Changing an antibody Fv against mitochondrial cytochrome c oxidase subunit 6

The target, from Dikarya: MGGRYEKEFEAVQDVFELQRNLNNAFAYDLVPSPSVIVAALKAARRVNDYPTAVRIFEGIKAKVENKGQYDEYLKELEPLREELGINLKESMYPDPTR

The starting Fv: VH: QVQLVQSGAEVKKPGASVKVSCKGSGYTFTSDIIHWVRQAPGQRLEWIGEIDTSVEGTKYNQKFKGRVTLTVDISASTAYMELSSLRSEDTAVYYCARDFFDRGELRIIWGQGTLVTVSS VL: DVVMTQSPLSLPVTPGEPASISCRSSQSLVNFLGFTFLNWYLQKPGQSPQLLIYGISRRASGVPDRFSGSGSGTDFTLKISRVEAEDVGVYYCMQENLRSATFGQGTKVEIK

Predicted structure:
């Protein structure tokens, strides 16, 4: 999964192409690897699709088995997320019951 | 020039199987999705399924209840659709189609179609 | 399964006049990532289908700007601002989701 999708995301030039590649990458039962996610986030920044960059994190959150796994992804991706200026949905719209 | 060339027309009896080929010309299958679509005489287009040539992942229309198998031979740049337990209502033109991005724009290339006739 | 319903099924037109084709889905086409993949195809007499519009409103390469698409959720529209003789054929909407793809019944556009 990883190598092919990394190359696909590196070639992305358009918002629709980004979205279709993301749809394919998340189509299976596995969470895309951190290296695939990195490529997708860089593509989202390159095409200026900030909502999709936020949705990538929502996609990871939906696919992992528990919050601990999601937190591990967040730790690994945090330097890049900050470098690219991506704010998480939960940071912008905090759940008042948490 | 990129083209998809399909195998020739077939006449089959009910209960038989048919295997339609779809060969890419002017390129090799690398990271393609090949769709299969049919059209019975006078009827709408009907999606059969798709195969991702890089991972051989498939999706199938539930209507076909396991009668269809999609495969690919990457070295021959050829995709195949096999439909078994044929019925008269399977008489249709069968198309393959490739989608890909060219300079950020979606393009879809269709084969010329293959007529499969199922009659007793 | 998603059912796509087009109207009208037959659309006789006079050249130079506008045409509009409706496509409605049985459920929202917004997937879990928030994306919608809704396409329009034209099948001219005796030909394979050709892509006109993808992603609801994006014109495919080489498609004249008299063709436009719009819509969201469950309701989508293809418009032709001024119909020309070469526009005759059957128009199909098509949705893609993670499990399947589904075409509408088709709308036959012909010159009256």
């Amino acid at each position: 999964m990883g190598g092919r999708y990394e190359k696909e995301f590196e070639a992305v030039q358009d918002v629709f192409e980004l979205q279709r590649n993301l749809n394919n990458a998340f189509a299976y039962d596995l969470v895309p690897s951190p290296s695939v996610i990195v490529a997708a986030l860089k593509a989202a920044r390159r095409v200026n699709d900030y909502p999709t960059a936020v949705r990538i994190f929502e996609g990871i959150k939906a696919k992992v088995e528990n919050k601990g796994q999601y937190d591990e992804y967040l730790k690994e991706l945090e330097p890049l997320r900050e470098e690219l200026g991506i704010n998480l949905k939960e940071s912008m719209y905090p759940d008042p019951t948490r | 020039q990129v083209q998809l060339v399909q195998s020739g027309a077939e006449v089959k009896k009910p209960g038989a199987s048919v295997k339609v080929s779809c060969k890419g010309s002017g390129y090799t299958f690398t990271s393609d999705i090949i769709h299969w679509v049919r059209q019975a005489p006078g009827q709408r287009l009907e999606w059969i399924g798709e195969i991702d040539t890089s991972v051989e992942g498939t999706k199938y229309n539930q209507k076909f209840k396991g009668r269809v198998t999609l495969t690919v031979d990457i070295s021959a740049s050829t995709a195949y659709m096999e439909l078994s337990s044929l019925r008269s209502e399977d008489t249709a033109v069968y198309y393959c189609a490739r989608d890909f991005f060219d300079r950020g724009e979606l393009r879809i290339i269709w084969g010329q179609g293959t007529l499969v006739t199922v009659s007793s | 399964d998603v059912v796509m319903t087009q109207s009208p099924l037959s659309l006789p037109v006079t050249p130079g006049e506008p045409a509009s084709i409706s496509c409605r889905s049985s459920q929202s086409l917004v997937n879990f990532l928030g994306f919608t993949f809704l396409n329009w195809y034209l099948q001219k007499p005796g030909q394979s289908p050709q892509l006109l519009i993808y992603g609801i409103s994006r014109r495919a390469s080489g498609v004249p700007d008299r063709f436009s698409g719009s819509g969201s959720g469950t309701d989508f529209t293809l418009k032709i601002s001024r119909v020309e003789a070469e526009d005759v054929g059957v128009y199909y909407c098509m949705q893609e989701n993670l499990r399947s793809a589904t075409f509408g019944q088709g709308t036959k556009v012909e010159i009256k």

The site was mostly helical. Target Phe16 and Arg20 lay between the two antibody chains, Leu22, Asn23 and Phe26 faced the light chain, and Arg4 faced the heavy chain. Binder residues carry H: or L: for heavy or light, target residues have no prefix, and numbering is sequential along each chain.

All structures and effects on binding were computed rather than measured. Each design was compared with its parent, the best design up to that point.

1. With H:Ser31→Asp in CDR-H1, the target was predicted to be engaged about as well as by the parent. Aspartate kept serine's packing against Arg4 and added a backbone hydrogen bond to it, without evident benefit. Serine stayed.

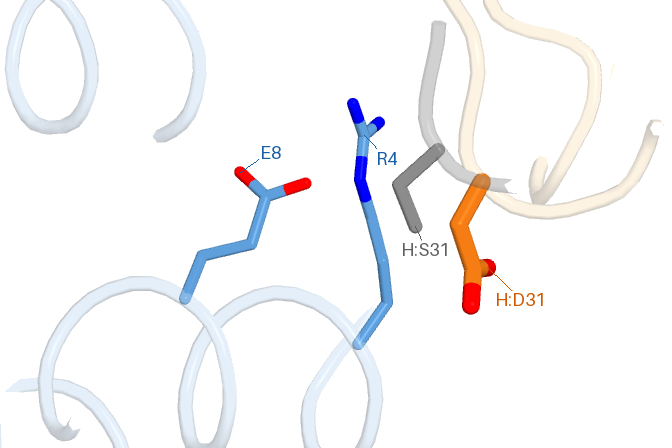
H:Ser31→Asp beside Arg4 and Glu8, with the old side chain gray, the new one orange and target residues blue. Each close-up shows one of several predicted models, with close polar atoms joined by dashes; the text follows the consensus of the predictions, so the two can differ.

2. The modelled interface for H:Asp52→Leu in CDR-H2 was better than the parent's. A salt bridge to Arg4 gave way to packing against Tyr5, and L:Glu96 lost its salt bridge to Arg20. Burying nonpolar surface may have outweighed these ion pairs, which pay a price for shedding water. This design became the parent.

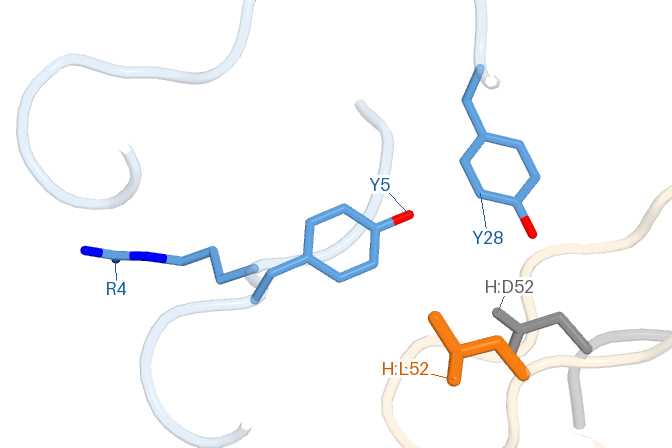
H:Asp52→Leu with Arg4, Tyr5 and Tyr28.

3. For L:Phe35→Ile in CDR-L1 plus L:Tyr54→Trp in the framework, the computed verdict was a greatly impaired binder. The phenylalanine had rested against Gln19, Leu22 and Thr52, and the tyrosine against Phe16. The new complex could not be modelled reliably, so neither change could be singled out. Both were dropped.

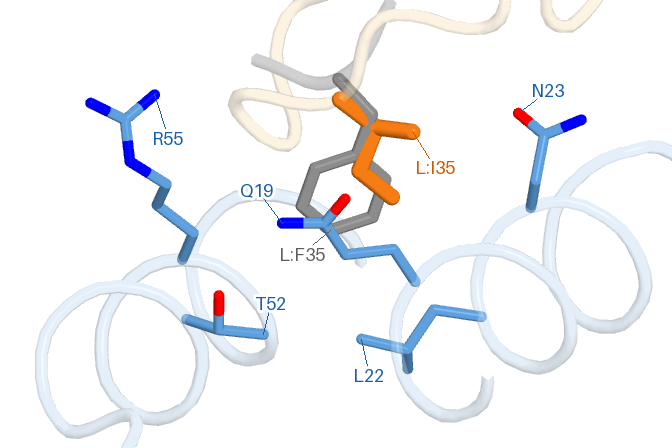
L:Phe35→Ile with Gln19, Leu22 and Thr52.

4. Introducing L:Asn31→His into CDR-L1 had little effect on predicted binding. Histidine preserved the hydrogen bond to Asn23 and also packed against it, but L:Leu33 lost contact with Leu22 and L:Leu98 with Asn23. The gain and losses may have cancelled, and the parent stood.

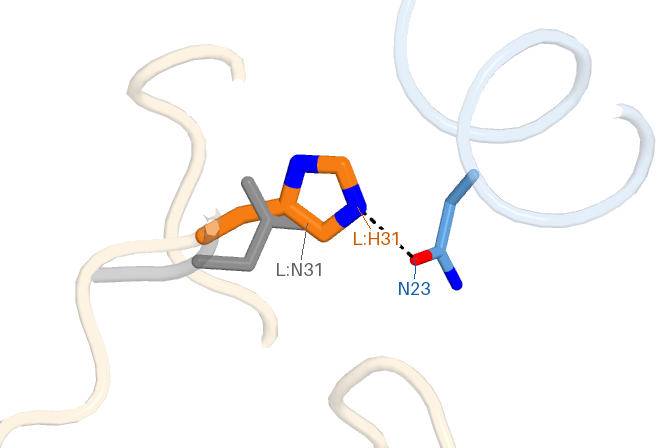
L:Asn31→His beside Asn23.

5. With L:Gly34→Asn in CDR-L1, the Fv was expected to hold the target about as well as the parent did. Glycine had only grazed Arg55, whereas asparagine lay against it. Elsewhere, H:Ser31 lost its packing with Glu8. The change was not kept.

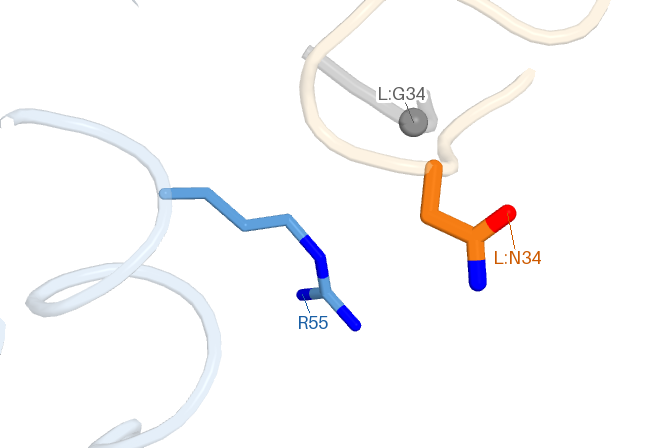
L:Gly34→Asn beside Arg55.

6. The predicted interface for L:Tyr54→Ile was far worse than the parent's. Isoleucine still met Phe16 and also reached Arg20, but the pose shifted. The heavy chain gained contacts with Met1, Arg4 and Ala27, while H:Ser31 left Glu8 and H:Phe101 left Phe16. The flat tyrosine ring may have seated Phe16 between the chains in a way a branched side chain could not, and it was retained.

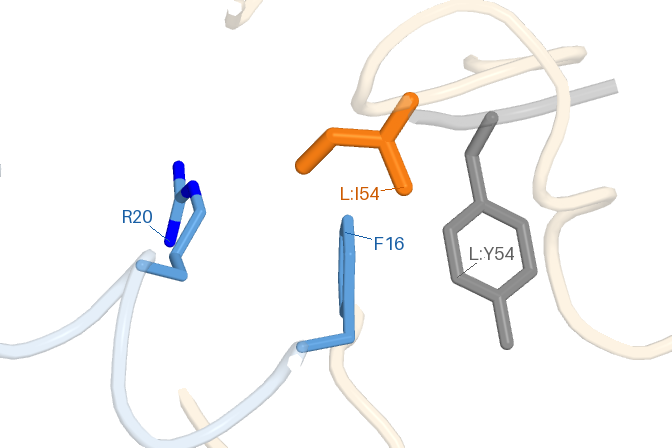
L:Tyr54→Ile with Phe16 and Arg20.

7. Pairing H:Phe101→His in CDR-H3 with L:Tyr54→Ile gave a binder predicted to be impaired. Phenylalanine had covered Phe16, Glu17 and Arg20, while the more polar histidine touched and hydrogen-bonded Glu17 alone. Isoleucine again met Phe16 and Arg20, and H:Ser31 again left Glu8. The contacts did not explain why the pair cost less than isoleucine alone. Neither change was kept.

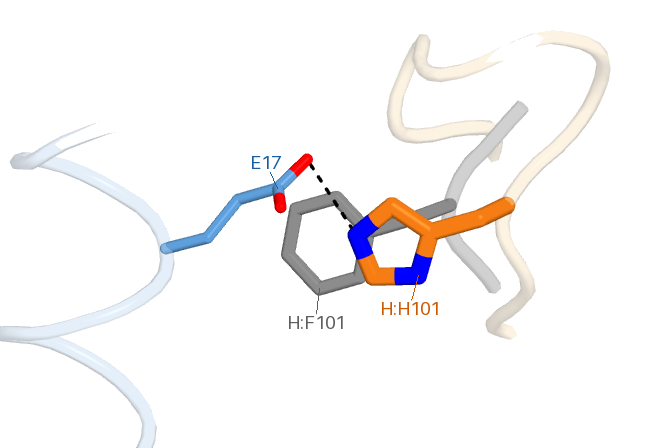
H:Phe101→His near Glu17, with the old binder laid onto the new pose.

8. Introduced together, L:Asn31→Asp in CDR-L1 and L:Leu98→Met in CDR-L3 improved predicted binding. Aspartate gave up the hydrogen bond to Asn23. Methionine kept leucine's contacts with Asn23 and Ala27 and added Phe26, while H:Leu52 picked up Tyr28. A flexible, sulfur-containing side chain often suits an aromatic ring, though this design alone could not assign credit. Both changes entered the parent.

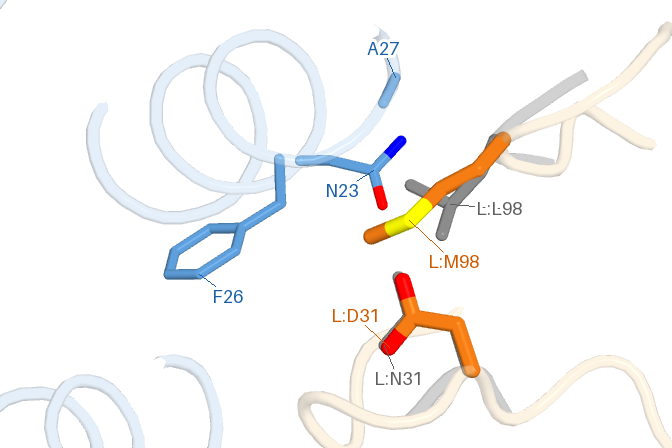
L:Leu98→Met and L:Asn31→Asp with Asn23, Phe26 and Ala27.

9. With the reversion H:Leu52→Asp in place, modelled engagement was about equal to the parent's. Leucine had touched Tyr5, Asn24 and Tyr28, whereas aspartate hardly reached Tyr5. The contacts did not account for the tie, and leucine's earlier advantage may have depended on the surrounding sequence. Leucine stayed.

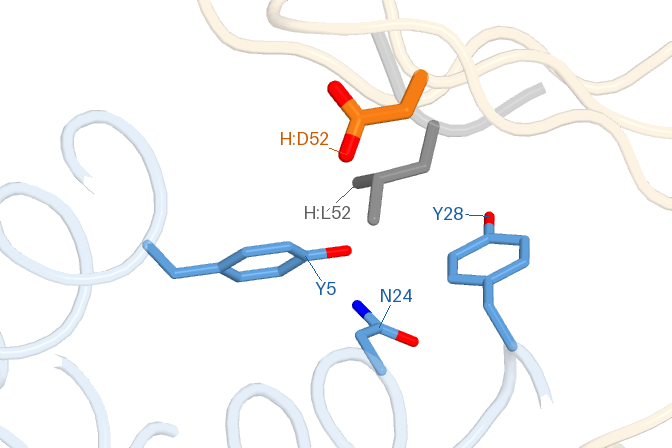
H:Leu52→Asp with Tyr5, Asn24 and Tyr28.

10. The computed interface for H:Phe101→Arg was far worse than the parent's. Arginine formed a salt bridge with Glu17 but gave up the ring's contacts with Phe16 and Arg20. The ion pair apparently could not replace that packing, and positive charge near Arg20 may have added to the cost. The change was discarded.

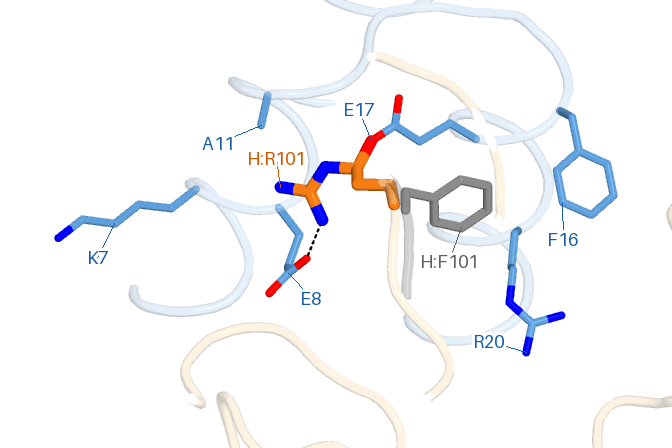
H:Phe101→Arg with Phe16, Glu17 and Arg20.

11. For H:Phe101→Lys plus L:Leu33→Met in CDR-L1, the prediction was a much poorer binder. Lysine, like arginine, paired with Glu17 and left Phe16 and Arg20. Methionine kept Leu22 and Phe26, added Arg55 and Ile56, and made a backbone hydrogen bond to Arg55. Meanwhile, H:Lys59 lost Tyr28, L:Phe32 lost Ala62, and the salt bridge from L:Arg58 to Asp14 broke. Design 10 made lysine the likelier cause, but it was not isolated. Both were dropped.

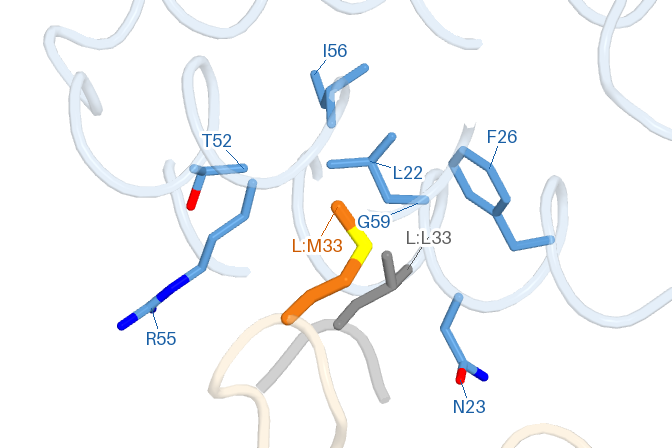
L:Leu33→Met with Leu22, Phe26, Arg55 and Ile56.

12. Introducing H:Arg103→Ser into CDR-H3 left predicted binding essentially unchanged. Both side chains merely brushed Gln13, so size and charge probably mattered little at this edge. The parent stood.

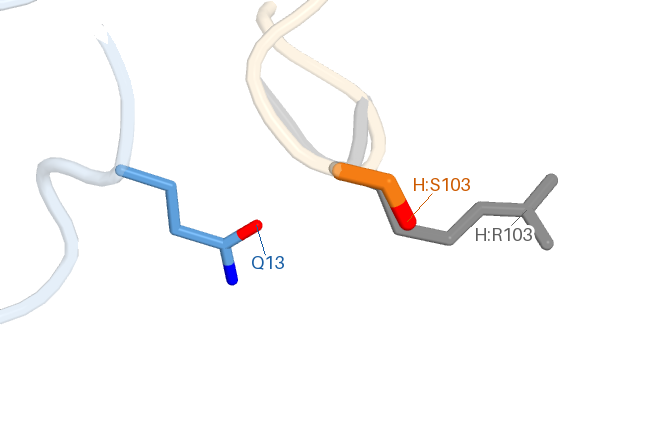
H:Arg103→Ser beside Gln13.

13. With H:Thr58→His in CDR-H2 and H:Asp99→Trp in CDR-H3, predicted engagement was far worse than the parent's. Threonine had scarcely contacted Tyr28, while aspartate had formed a salt bridge with Arg20. No trustworthy pose emerged. Replacing Arg20's charge partner with a bulky ring was a plausible cause, although neither change was tried alone. Neither was kept.

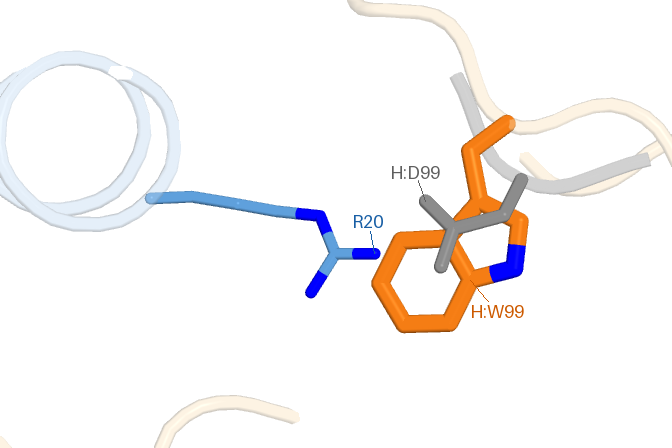
H:Asp99→Trp beside Arg20.

14. The interface for L:Tyr54→Leu was predicted to be far worse than the parent's. Tyrosine had leaned on Phe16, and with leucine the Fv could not be placed with confidence. This second aliphatic replacement suggested that hydrophobicity alone was insufficient here. Tyrosine stayed.

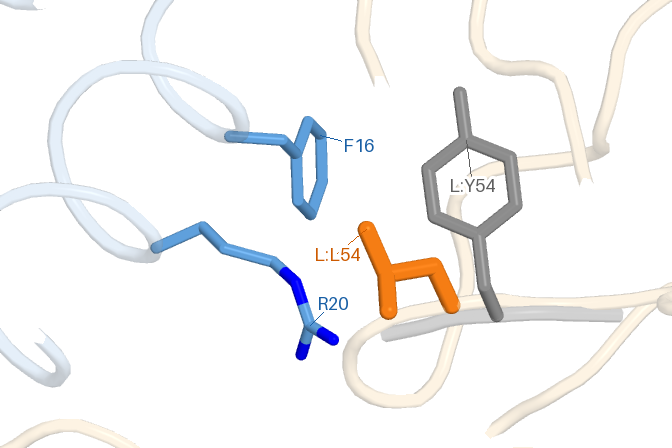
L:Tyr54→Leu with Phe16 and Arg20.

15. For the reversion L:Asp31→Asn, the computed verdict was a roughly equivalent binder. Asparagine restored the hydrogen bond to Asn23, which aspartate had only skimmed. Since L:Met98 was still present, the tie pointed to methionine as the source of the gain in design 8. The parent kept aspartate.

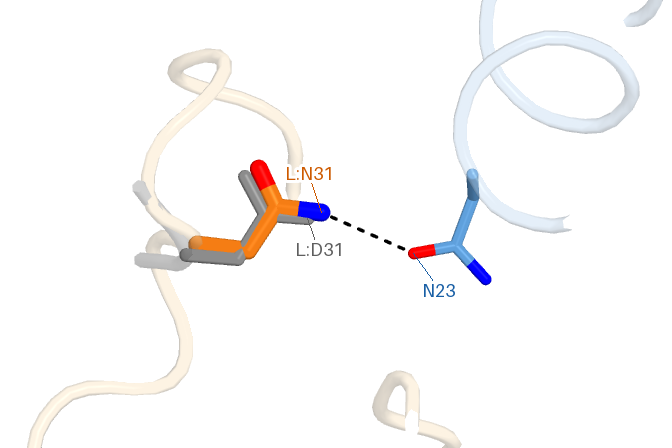
L:Asp31→Asn beside Asn23.

16. When introduced into CDR-H2, H:Ser54→Tyr improved predicted binding. The backbone hydrogen bond to Arg4 survived, and tyrosine added packing against Arg4, Tyr5 and Glu8, although H:Leu52 lost Tyr5. The broad ring probably covered a helix face that serine was too small to span. This design became the parent.

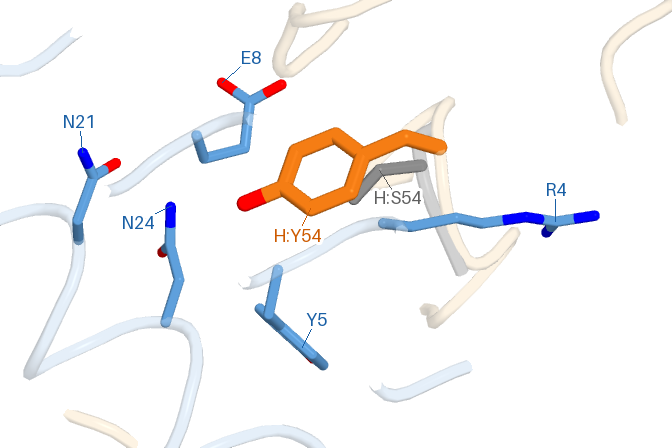
H:Ser54→Tyr with Arg4, Tyr5 and Glu8.

17. With H:Val55→Ile in CDR-H2, the target was predicted to be held about as well as by the parent. Isoleucine kept valine's contact with Tyr5 and reached Met1 and Tyr28, perhaps burying too little extra surface to matter. Valine stayed.

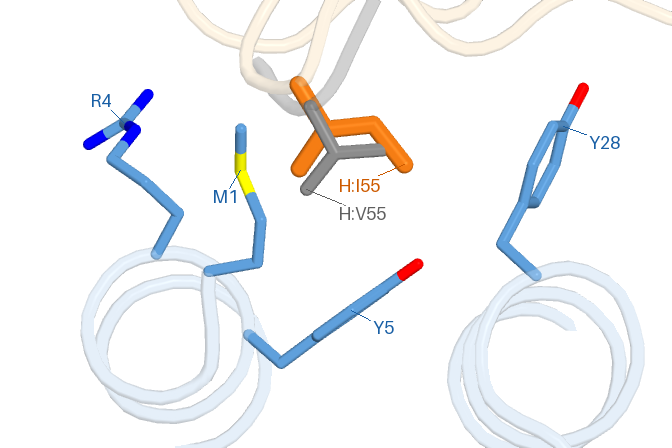
H:Val55→Ile with Met1, Tyr5 and Tyr28.

The best overall was design 16: VH: QVQLVQSGAEVKKPGASVKVSCKGSGYTFTSDIIHWVRQAPGQRLEWIGEILTYVEGTKYNQKFKGRVTLTVDISASTAYMELSSLRSEDTAVYYCARDFFDRGELRIIWGQGTLVTVSS VL: DVVMTQSPLSLPVTPGEPASISCRSSQSLVDFLGFTFLNWYLQKPGQSPQLLIYGISRRASGVPDRFSGSGSGTDFTLKISRVEAEDVGVYYCMQENMRSATFGQGTKVEIK

It carried H:Asp52→Leu, H:Ser54→Tyr, L:Asn31→Asp and L:Leu98→Met. It was predicted to bind far better than the starting Fv, with moderate confidence in the modelled interface.

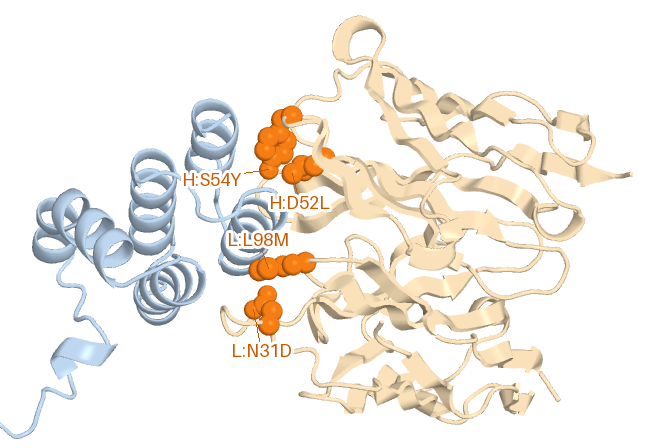
The final complex, with the target pale blue, the binder pale orange and side chains that differ from the start as orange spheres.

Against this target, the predictions favored an aromatic core around Phe16 and Arg20, formed by H:Phe101, L:Tyr54 and the unvaried L:Phe37. Salt bridges from H:Asp99 to Arg20 and L:Arg58 to Asp14 flanked it, while L:Phe32, L:Leu33 and L:Phe35 covered the Leu22 and Phe26 patch, though none of these flanking positions was tested alone. Beyond the core, the predictions favored a tyrosine at H:54 across Arg4, Tyr5 and Glu8, a methionine at L:98 reaching Phe26 and, less consistently, a leucine at H:52.

They disfavored aliphatic side chains at L:54 and positive charge at H:101, even when it paired with Glu17. Paired changes also suggested caution about replacing H:Asp99 or L:Phe35. Extra hydrogen bonds at H:31 or L:31, and the changes tried at L:34, H:55 and H:103, made little predicted difference.